# Mutations at a nanobody interface with a phage tail tip protein J-related protein

The surface covered by the binder was made mostly of β-strands and their adjoining loops, with exposed backbone and a mixture of hydrophobic, polar and charged side chains. It belonged to the phage tail tip protein J-related protein of Pasteurella multocida, of which the sequence used may represent a single domain. The binder was a 115-residue nanobody (VHH). All structures and all changes in binding were computed, not measured.

Target sequence: MFEPLDTTTATAGLEKVRQVNVQADGDGIALSFETMTKHSAMVKYQIKLYKAGTFYKIYDDLTSPNYKFTGLPDGEYTAEIRAKNEQGQLSEAVTKSFNISFA

Starting nanobody sequence: EVQLVESGGGLVQAGESLRLSCAASGSLSRIFSMGWYRQPPGKQREGVAAIYSNGYTRYAESVKGRFAISKANAKNTVYLQMNSLRPEDTAVYYCKVADDNGFYWGQGTQVTVSS

In silico complex, binder last:
């Protein structure tokens, strides 16, 4: 019997989020990106924050294509933003850097 | 890849003014912020002023009313106008840029304010 083609490219086809933007917004940082129209309607998002290169915090299973960080201490941050499908598989990250000064 | 070119440092007398400039070039992505830090002799580096991409500015309390940060977006250049300089403003001044991909520092320029 013919086995189905191994479709690792199907899981590797989970698109990265697009048009990721970070901006200062009052005392916080506003993150936004495009809604994922090419993925399942059940797509969720994950944001990992690193502070000075070290894991700081994770925001998992987000349903909105935007998030506002408030109360972050001063420092240099890198955010990794990934889409998550219904099976819990993650896209490759889009990375954005930002800093907080004089908080 | 990314270069920060600082200028405008020097030796001045108390009460005088200096203007620092920092031009960023190379493989920059979208700039999030530009700013100035300083390291006084024998002390830790401290923030002086920052300007964010949306135009917000922030200042260390010790320089408010004397220093003014500004930018020229078309030139990826940040300026620090330093008025009414005091001996305690003596430090190496560093330009800092944050863009989508990371953080970059200039090599520093010496500002010395004599009484």
């Amino acid at each position: 019997m013919f086995e189905p083609l191994d479709t690792t490219t199907a899981t590797a086809g989970l698109e990265k989020v697009r048009q990721v933007n970070v901006q200062a917004d009052g005392d916080g940082i506003a993150l936004s990106f495009e809604t994922m129209t090419k993925h399942s309607a059940m797509v969720k998002y994950q944001i990992k924050l690193y502070k000075a290169g070290t894991f700081y915090k994770i925001y998992d299973d987000l349903t909105s294509p935007n998030y506002k960080f408030t109360g972050l201490p001063d420092g240099e941050y890198t955010a990794e933003i990934r889409a998550k499908n219904e099976q819990g598989q993650l896209s490759e990250a889009v990375t954005k850097s930002f800093n907080i000064s004089f908080a | 890849e990314v270069q920060l070119v600082e200028s405008g440092g020097g030796l001045v007398q108390a009460g005088e003014s200096l203007r620092l400039s920092c031009a960023a070039s190379g493989s920059l992505s979208r700039i999030f912020s530009m700013g100035w830090y300083r390291q006084p002799p024998g002390k830790q580096r401290e923030g002086v002023a920052a300007i964010y991409s949306n135009g917000y500015t922030r200042y260390a309390e010790s320089v408010k009313g004397r220093f003014a940060i500004s930018k020229a977006n078309a030139k990826n250049t940040v300026y620090l106008q330093m008025n009414s300089l005091r001996p305690e403003d003596t430090a190496v001044y560093y330009c800092k840029v944050a863009d989508d991909n990371g953080f970059y520092w200039g090599q520093g320029t010496q500002v010395t304010v004599s009484s």

Residues were numbered sequentially along each chain, without an antibody numbering scheme, and every mutation refers to the binder. In the starting model, CDR1 lay against target Asn21 to Gln23, Ile29, Phe98 and Asn99. CDR2 covered target Ala24, Gly26, Ser101 and Phe102, while CDR3 met Glu76, Tyr77 and the strand from Lys96 to Asn99. Each trial was built on the running best, initially the starting design, and compared with it.

## The CDR2 edge and the aromatic contacts

Trial 1 introduced Y56S, and the modeled complex suggested tighter binding. Binder Tyr56 in CDR2 had rested against target Gly26, whereas the much smaller serine only grazed Ala24. Binder Arg30 also lost its hydrogen bond to the backbone of target Val22. These contacts did not explain the gain, although a large ring may have been awkward beside this target loop. Y56S was carried forward.

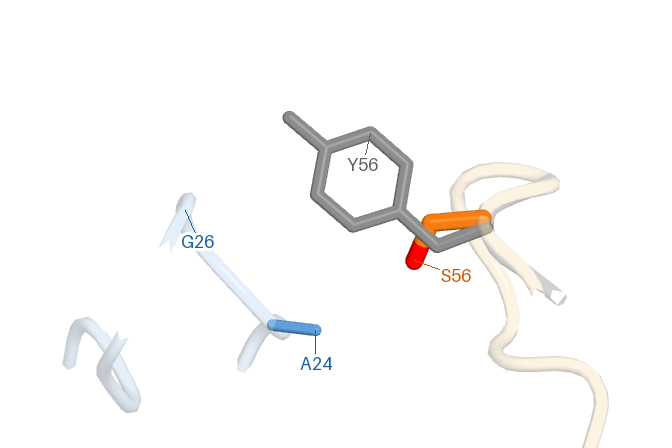
Y56S beside target Ala24 and Gly26, with the old side chain in gray, the new one in orange and target residues in blue. The close-ups each come from a single predicted structure, whose polar contacts are dashed; the text goes by what most predictions agree on, which may be fewer bonds.

In trial 2, F32Y was predicted to bind far worse than the running best. Binder Phe32 in CDR1 had packed against target Val22, Gln23, Ile29, Phe98 and Asn99, and the tyrosine variant could not be placed reliably on the target. Tyrosine adds only a hydroxyl, but that group needs room and a hydrogen-bonding partner, which this partly hydrophobic patch may not have offered.

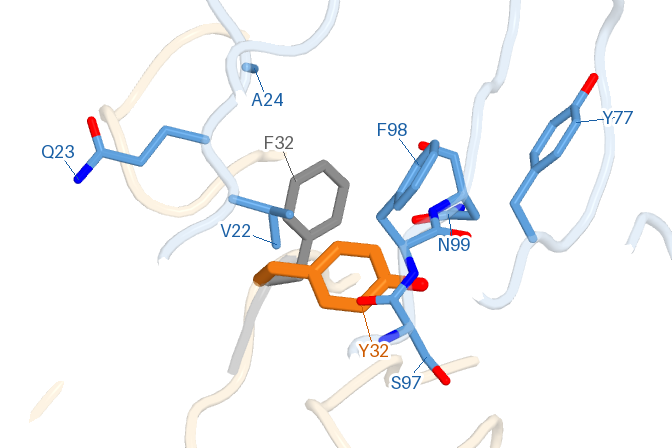
F32Y overlaid on the earlier pose, near target Val22, Gln23, Phe98 and Asn99.

The F103I variant of trial 3 was expected to hold the target much less tightly. Binder Phe103 in CDR3 had spanned two strands, touching target Glu76 and Tyr77 on one and Ser97, Phe98 and Asn99 on the other. Isoleucine yielded no dependable complex. It is hydrophobic too, but its shorter, branched shape probably could not replace the broad face of a ring.

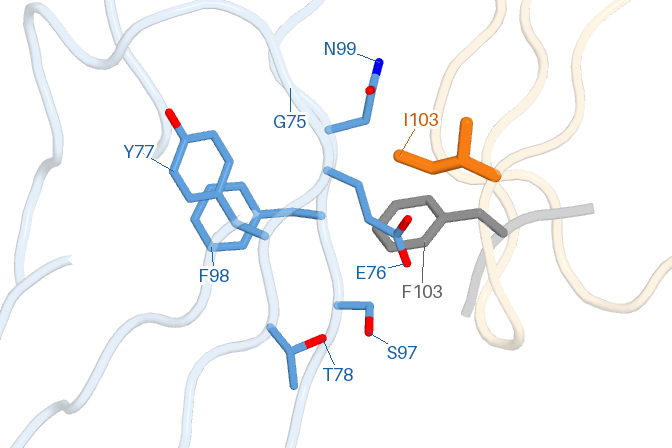
F103I with target Glu76, Tyr77 and Ser97 to Asn99.

Trial 4 combined A50V, Y59W and F103W, and predicted binding deteriorated sharply. In CDR2, binder Ala50 had packed against target Phe102 and Tyr59 had just brushed it, while binder Phe103 bridged the two strands. All three side chains grew, and the binding mode became uncertain. No single mutation could be held responsible.

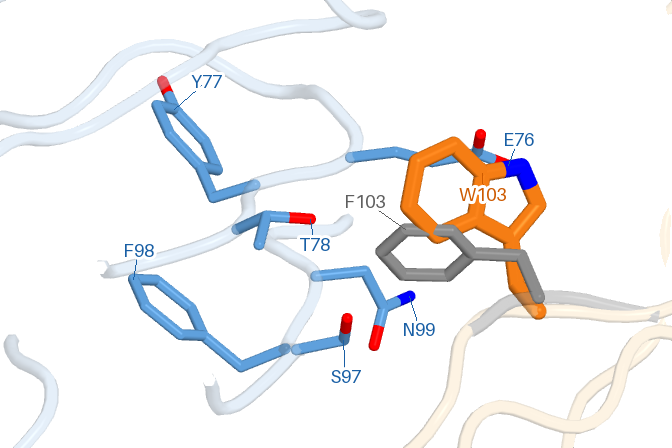
F103W overlaid on the earlier pose, near target Glu76, Tyr77 and Ser97 to Asn99.

When Y59W, A98V and F103W were introduced in trial 5, the computed complex was much weaker. Binder Ala98 in CDR3 had made only marginal contact with target Asn99, and the variant gave no credible pose in which to examine the valine. The two tryptophans were shared with the preceding trial, which cast suspicion on them without isolating either.

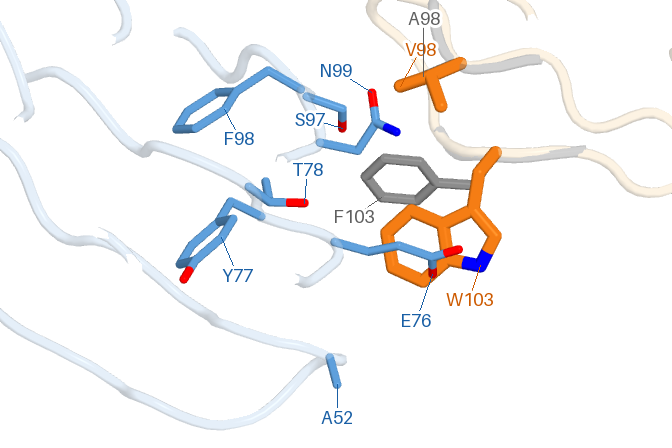
F103W and A98V overlaid on the earlier pose, near target Ala52, Glu76 and Ser97 to Asn99.

## CDR1 and the contacts around it

In trial 6, S33Y appeared strongly detrimental to predicted binding. Binder Ser33 in CDR1 had formed a hydrogen bond with target Asn99, and the tyrosine variant had no well-defined position on the target. Both side chains carry a hydroxyl, but tyrosine holds it much farther from the backbone, on a ring that may not have fitted here.

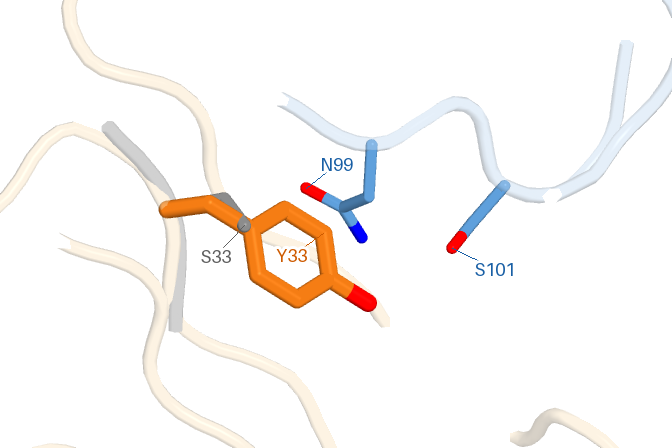
S33Y overlaid on the earlier pose, near target Asn99 and Ser101.

For R30D, F32Y and G102T in trial 7, the modeling suggested much looser binding. In the running best, binder Arg30 had hydrogen-bonded to target Asn21 and the Val20 backbone, while lying near the like charge of target Lys96. Binder Gly102 had barely reached target Ser97. Aspartate might have relieved the repulsion at the cost of arginine's hydrogen bonds, but no trustworthy complex emerged. F32Y, already unfavorable alone, obscured the effects of the other two mutations.

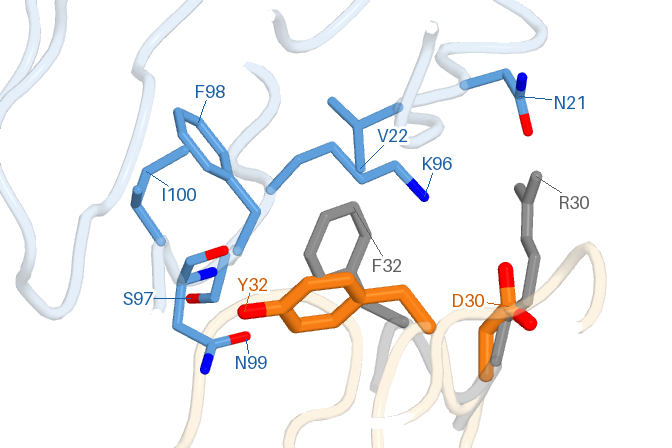
F32Y and R30D overlaid on the earlier pose, near target Asn21, Val22, Lys96 and Phe98.

Tested alone in trial 8, F103W was computed to bind far worse than the running best. The packing of binder Phe103 across both target strands gave way to an uncertain pose. In this background the larger indole was apparently not accommodated, which could have accounted for trials 4 and 5.

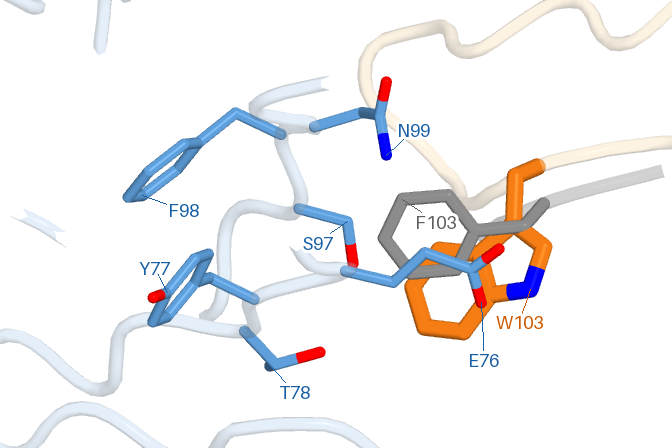
F103W with target Glu76 to Thr78 and Ser97 to Asn99.

The R58K variant of trial 9 was predicted to bind much less tightly. In the running best, binder Arg58 in CDR2 had hydrogen-bonded to the backbone of target Gly26 and packed against Phe102. Lysine kept the positive charge, yet the variant was not positioned with any confidence. The longer reach and flat guanidinium group of arginine therefore seemed to matter more than charge alone.

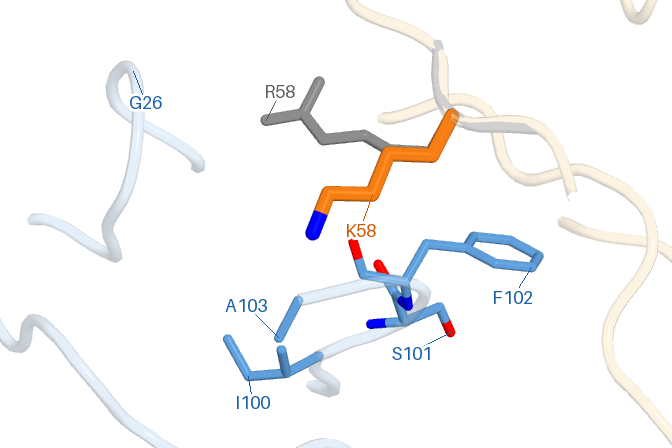
R58K overlaid on the earlier pose, near target Gly26, Ser101 and Phe102.

With R30L in trial 10, modeled binding deteriorated greatly, and no reliable arrangement was found. Leucine removed the positive charge near target Lys96, but its side chain could not form the hydrogen bonds that binder Arg30 had made to target Asn21 and the Val20 backbone. Those polar contacts probably outweighed the repulsion.

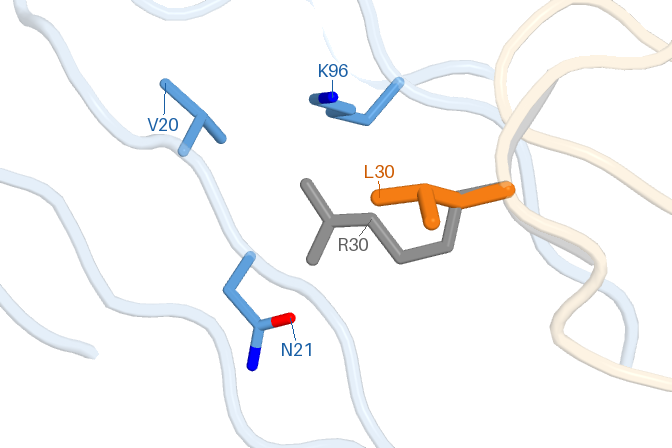
R30L overlaid on the earlier pose, near target Val20, Asn21 and Lys96.

## CDR3 along the target strand

When A98V was introduced alone in trial 11, the predicted complex was tighter. Binder Ala98 had hardly touched target Asn99, whereas valine packed against Ser97, Phe98 and Asn99. Its two extra methyl groups plausibly filled spare space along the strand. Binder Phe103 gave up its contacts with target Phe98 and Asn99, so valine in effect took over part of the ring's footprint. A98V was carried forward.

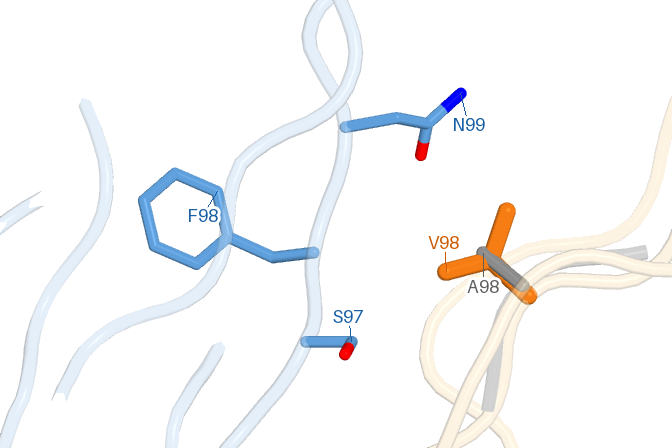
A98V with target Ser97, Phe98 and Asn99.

Trial 12 applied A50V, Y59W and F103W to the new running best, and together they appeared beneficial to computed binding. Binder Val50 kept the contact with target Phe102 and added Ser101, while Trp59, like the tyrosine before it, only skimmed Phe102. Binder Trp103 retained target Glu76 and Ser97 and exchanged Tyr77 for Ala52. The backbone of binder Gly102 also gained a hydrogen bond to target Ser97. All three mutations were carried forward.

This design differed from the trial 4 variant only by A98V, and from the trial 5 variant only by A50V. With both tryptophans present, the favorable prediction thus depended on having both valines. Their packing may have settled the binder in a position that suited the indole at position 103, although the separate contributions of the tryptophans remained unknown.

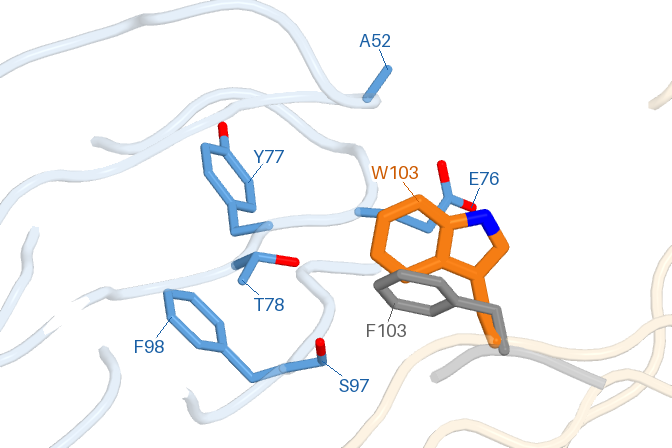
F103W with target Ala52, Glu76, Tyr77 and Ser97.

## CDR1, CDR2 and CDR3 across the site

For R30N, F32Y and W59Y in trial 13, the modeled complex suggested much looser binding. Binder Arg30 had hydrogen-bonded to target Asn21, but the shorter asparagine merely grazed target Lys96. Binder Tyr32 touched the same residues as phenylalanine had, and position 59 stayed marginal to target Phe102. Elsewhere, binder Val50 lost its packing on target Ser101, Trp103 lost its packing on Ser97, and Arg58 lost its hydrogen bond to the Gly26 backbone. The losses implied a shift across the interface that could not be assigned to one mutation.

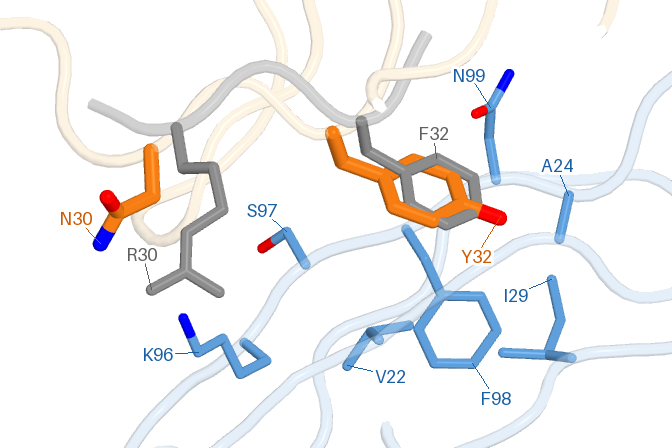
F32Y and R30N with target Val22, Ile29, Lys96 and Phe98.

In trial 14, S33H was predicted to bind far worse than the running best. Histidine could in principle have replaced the hydrogen bond from binder Ser33 to target Asn99, but the model did not settle on a convincing complex. As with tyrosine, a ring seemed too large for the space, even a polar one.

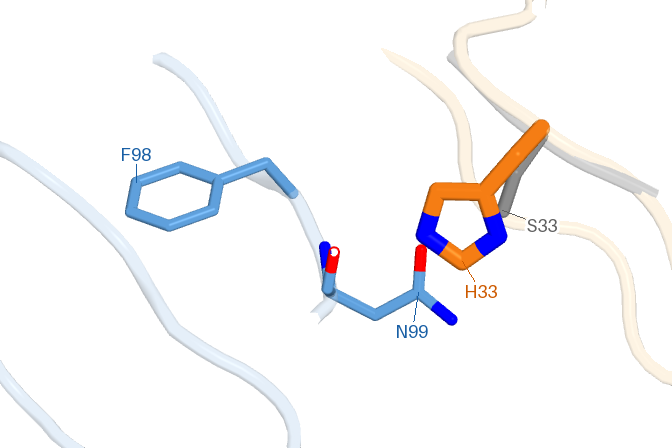
S33H overlaid on the earlier pose, near target Phe98 and Asn99.

Trial 15 tested F32Y alone in the current background, and the variant was expected to bind much less tightly. Binder Phe32 had still been packed against target Val22, Gln23, Ile29, Phe98 and Asn99, and the mutation again left the pose in doubt. Since tyrosine had reached the same residues in trial 13, the cost may have lain in burying its hydroxyl more than in a simple lack of room.

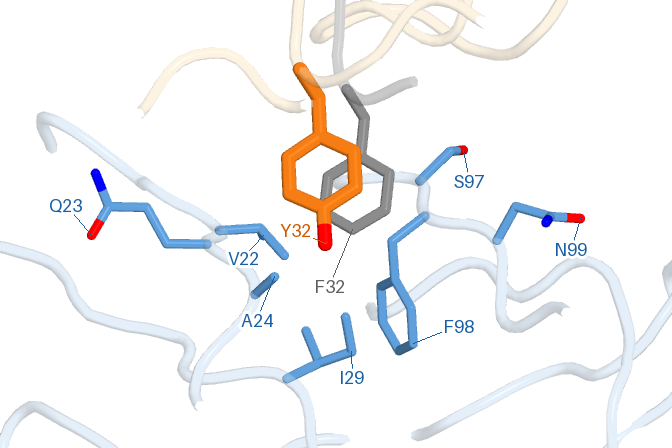
F32Y with target Val22, Gln23, Ile29, Phe98 and Asn99.

With Y52L, D100Y and G102L in trial 16, computed binding fell steeply, and no secure pose remained. Binder Tyr52 had packed on target Ala24 and hydrogen-bonded to the Ser101 backbone. Binder Asp100 had formed a salt bridge with target Lys96, and the backbones of Asp100 and Gly102 had both hydrogen-bonded to target Ser97. The mutations removed a hydroxyl, a negative charge and the flexibility of glycine, any of which could have mattered.

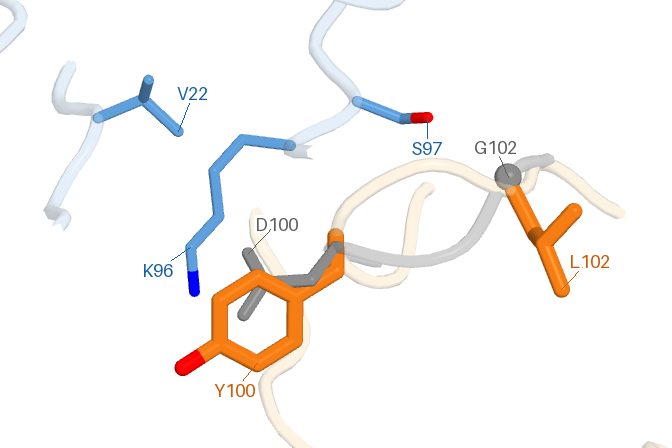
D100Y and G102L overlaid on the earlier pose, near target Val22, Lys96 and Ser97.

When D99H was introduced in trial 17, the modeled complex was much weaker. Both aspartate and histidine at this CDR3 position lay at the fringe of target Ser97, so direct contacts did not explain the result. However, binder Arg30 lost its hydrogen bond to target Asn21, and Val50 lost its packing on Ser101. Asp99 may have acted indirectly, by supporting the conformation of the binder's loops.

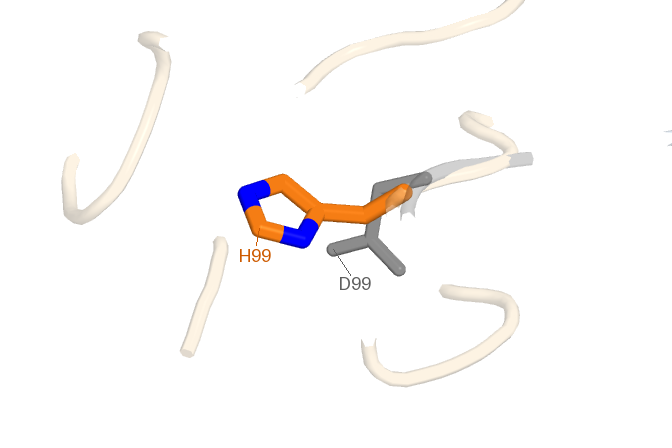
D99H, with no target residue near enough to be drawn.

In trial 18, S33F, Y52N and G102F together appeared highly detrimental to predicted binding, and the variant's placement was unresolved. Binder Ser33, Tyr52 and Gly102 had supplied hydrogen bonds to target Asn99, the Ser101 backbone and Ser97, respectively. Two small residues became bulky, and the ring against target Ala24 was removed. The result agreed with the earlier ring substitutions at position 33, without isolating that cause.

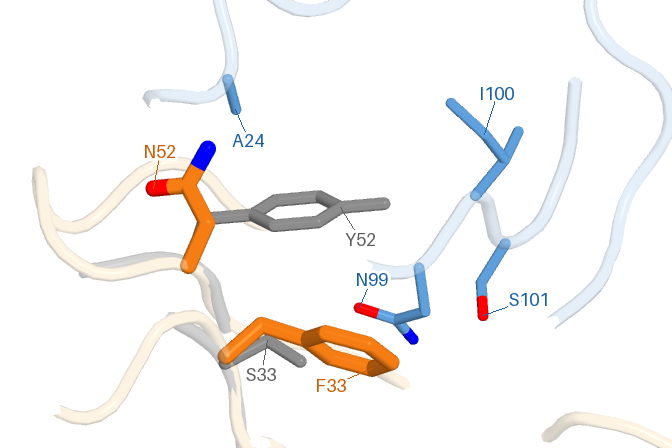
Y52N and S33F overlaid on the earlier pose, near target Ala24, Asn99 and Ser101.

For F32Y, V98A and D100E in trial 19, the modeling suggested far looser binding and offered no firm pose. Alanine removed the methyl groups with which binder Val98 had covered target Ser97 to Asn99. Glutamate kept the charge of binder Asp100 but lengthened the side chain facing target Lys96. Because F32Y was also present, the effect of that extra length could not be judged.

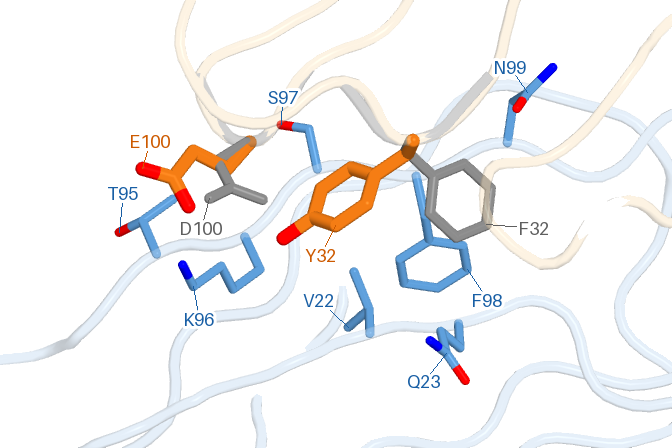
F32Y and D100E overlaid on the earlier pose, near target Val22, Lys96, Ser97 and Phe98.

## The interface as a whole

The best design overall came from trial 12 and carried A50V, Y56S, Y59W, A98V and F103W. It was predicted to bind far better than the starting design, with a confidently modeled interface.

Final nanobody sequence: EVQLVESGGGLVQAGESLRLSCAASGSLSRIFSMGWYRQPPGKQREGVAVIYSNGSTRWAESVKGRFAISKANAKNTVYLQMNSLRPEDTAVYYCKVVDDNGWYWGQGTQVTVSS

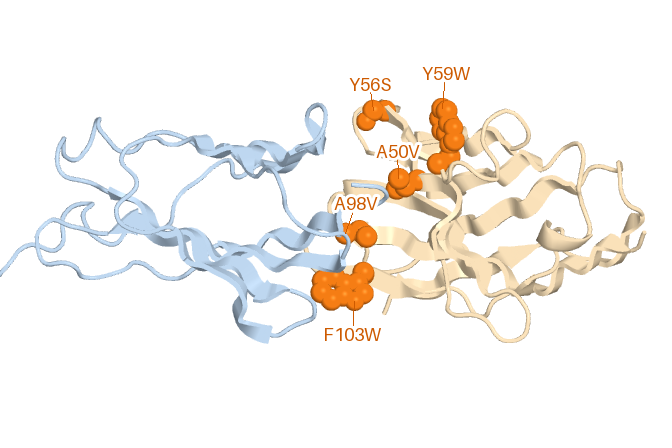
The whole final complex, with the target in pale blue, the binder in pale orange and side chains that differ from the start as orange spheres.

The predictions favored close packing along the target strand from Ser97 to Asn99. This meant phenylalanine at binder position 32, reaching also to target Val22 and Ile29, valine at 98, and an aromatic ring at 103 beside target Glu76. Tryptophan was favored at 103 only in the design that also carried Val50, Trp59 and Val98. In CDR2, the models preferred a small serine at 56 and placed Val50 against target Ser101 and Phe102.

Among the polar positions, the predictions favored binder Arg30 toward target Asn21, a small Ser33 toward Asn99, and Arg58 between Gly26 and Phe102, with Asp99 retained despite its minimal contact. The best model also kept salt bridges from binder Asp100 to target Lys96 and from binder Lys96 to target Glu76. Further hydrogen bonds joined binder Tyr37 and Tyr52 to target Ser101, Asn54 to Ala24, and Gly102 to Ser97, although none of these residues was tested alone. The predictions argued against tyrosine at 32, rings at 33, leucine at 30, lysine at 58, histidine at 99 and isoleucine at 103, and against judging a larger side chain apart from the packing around it.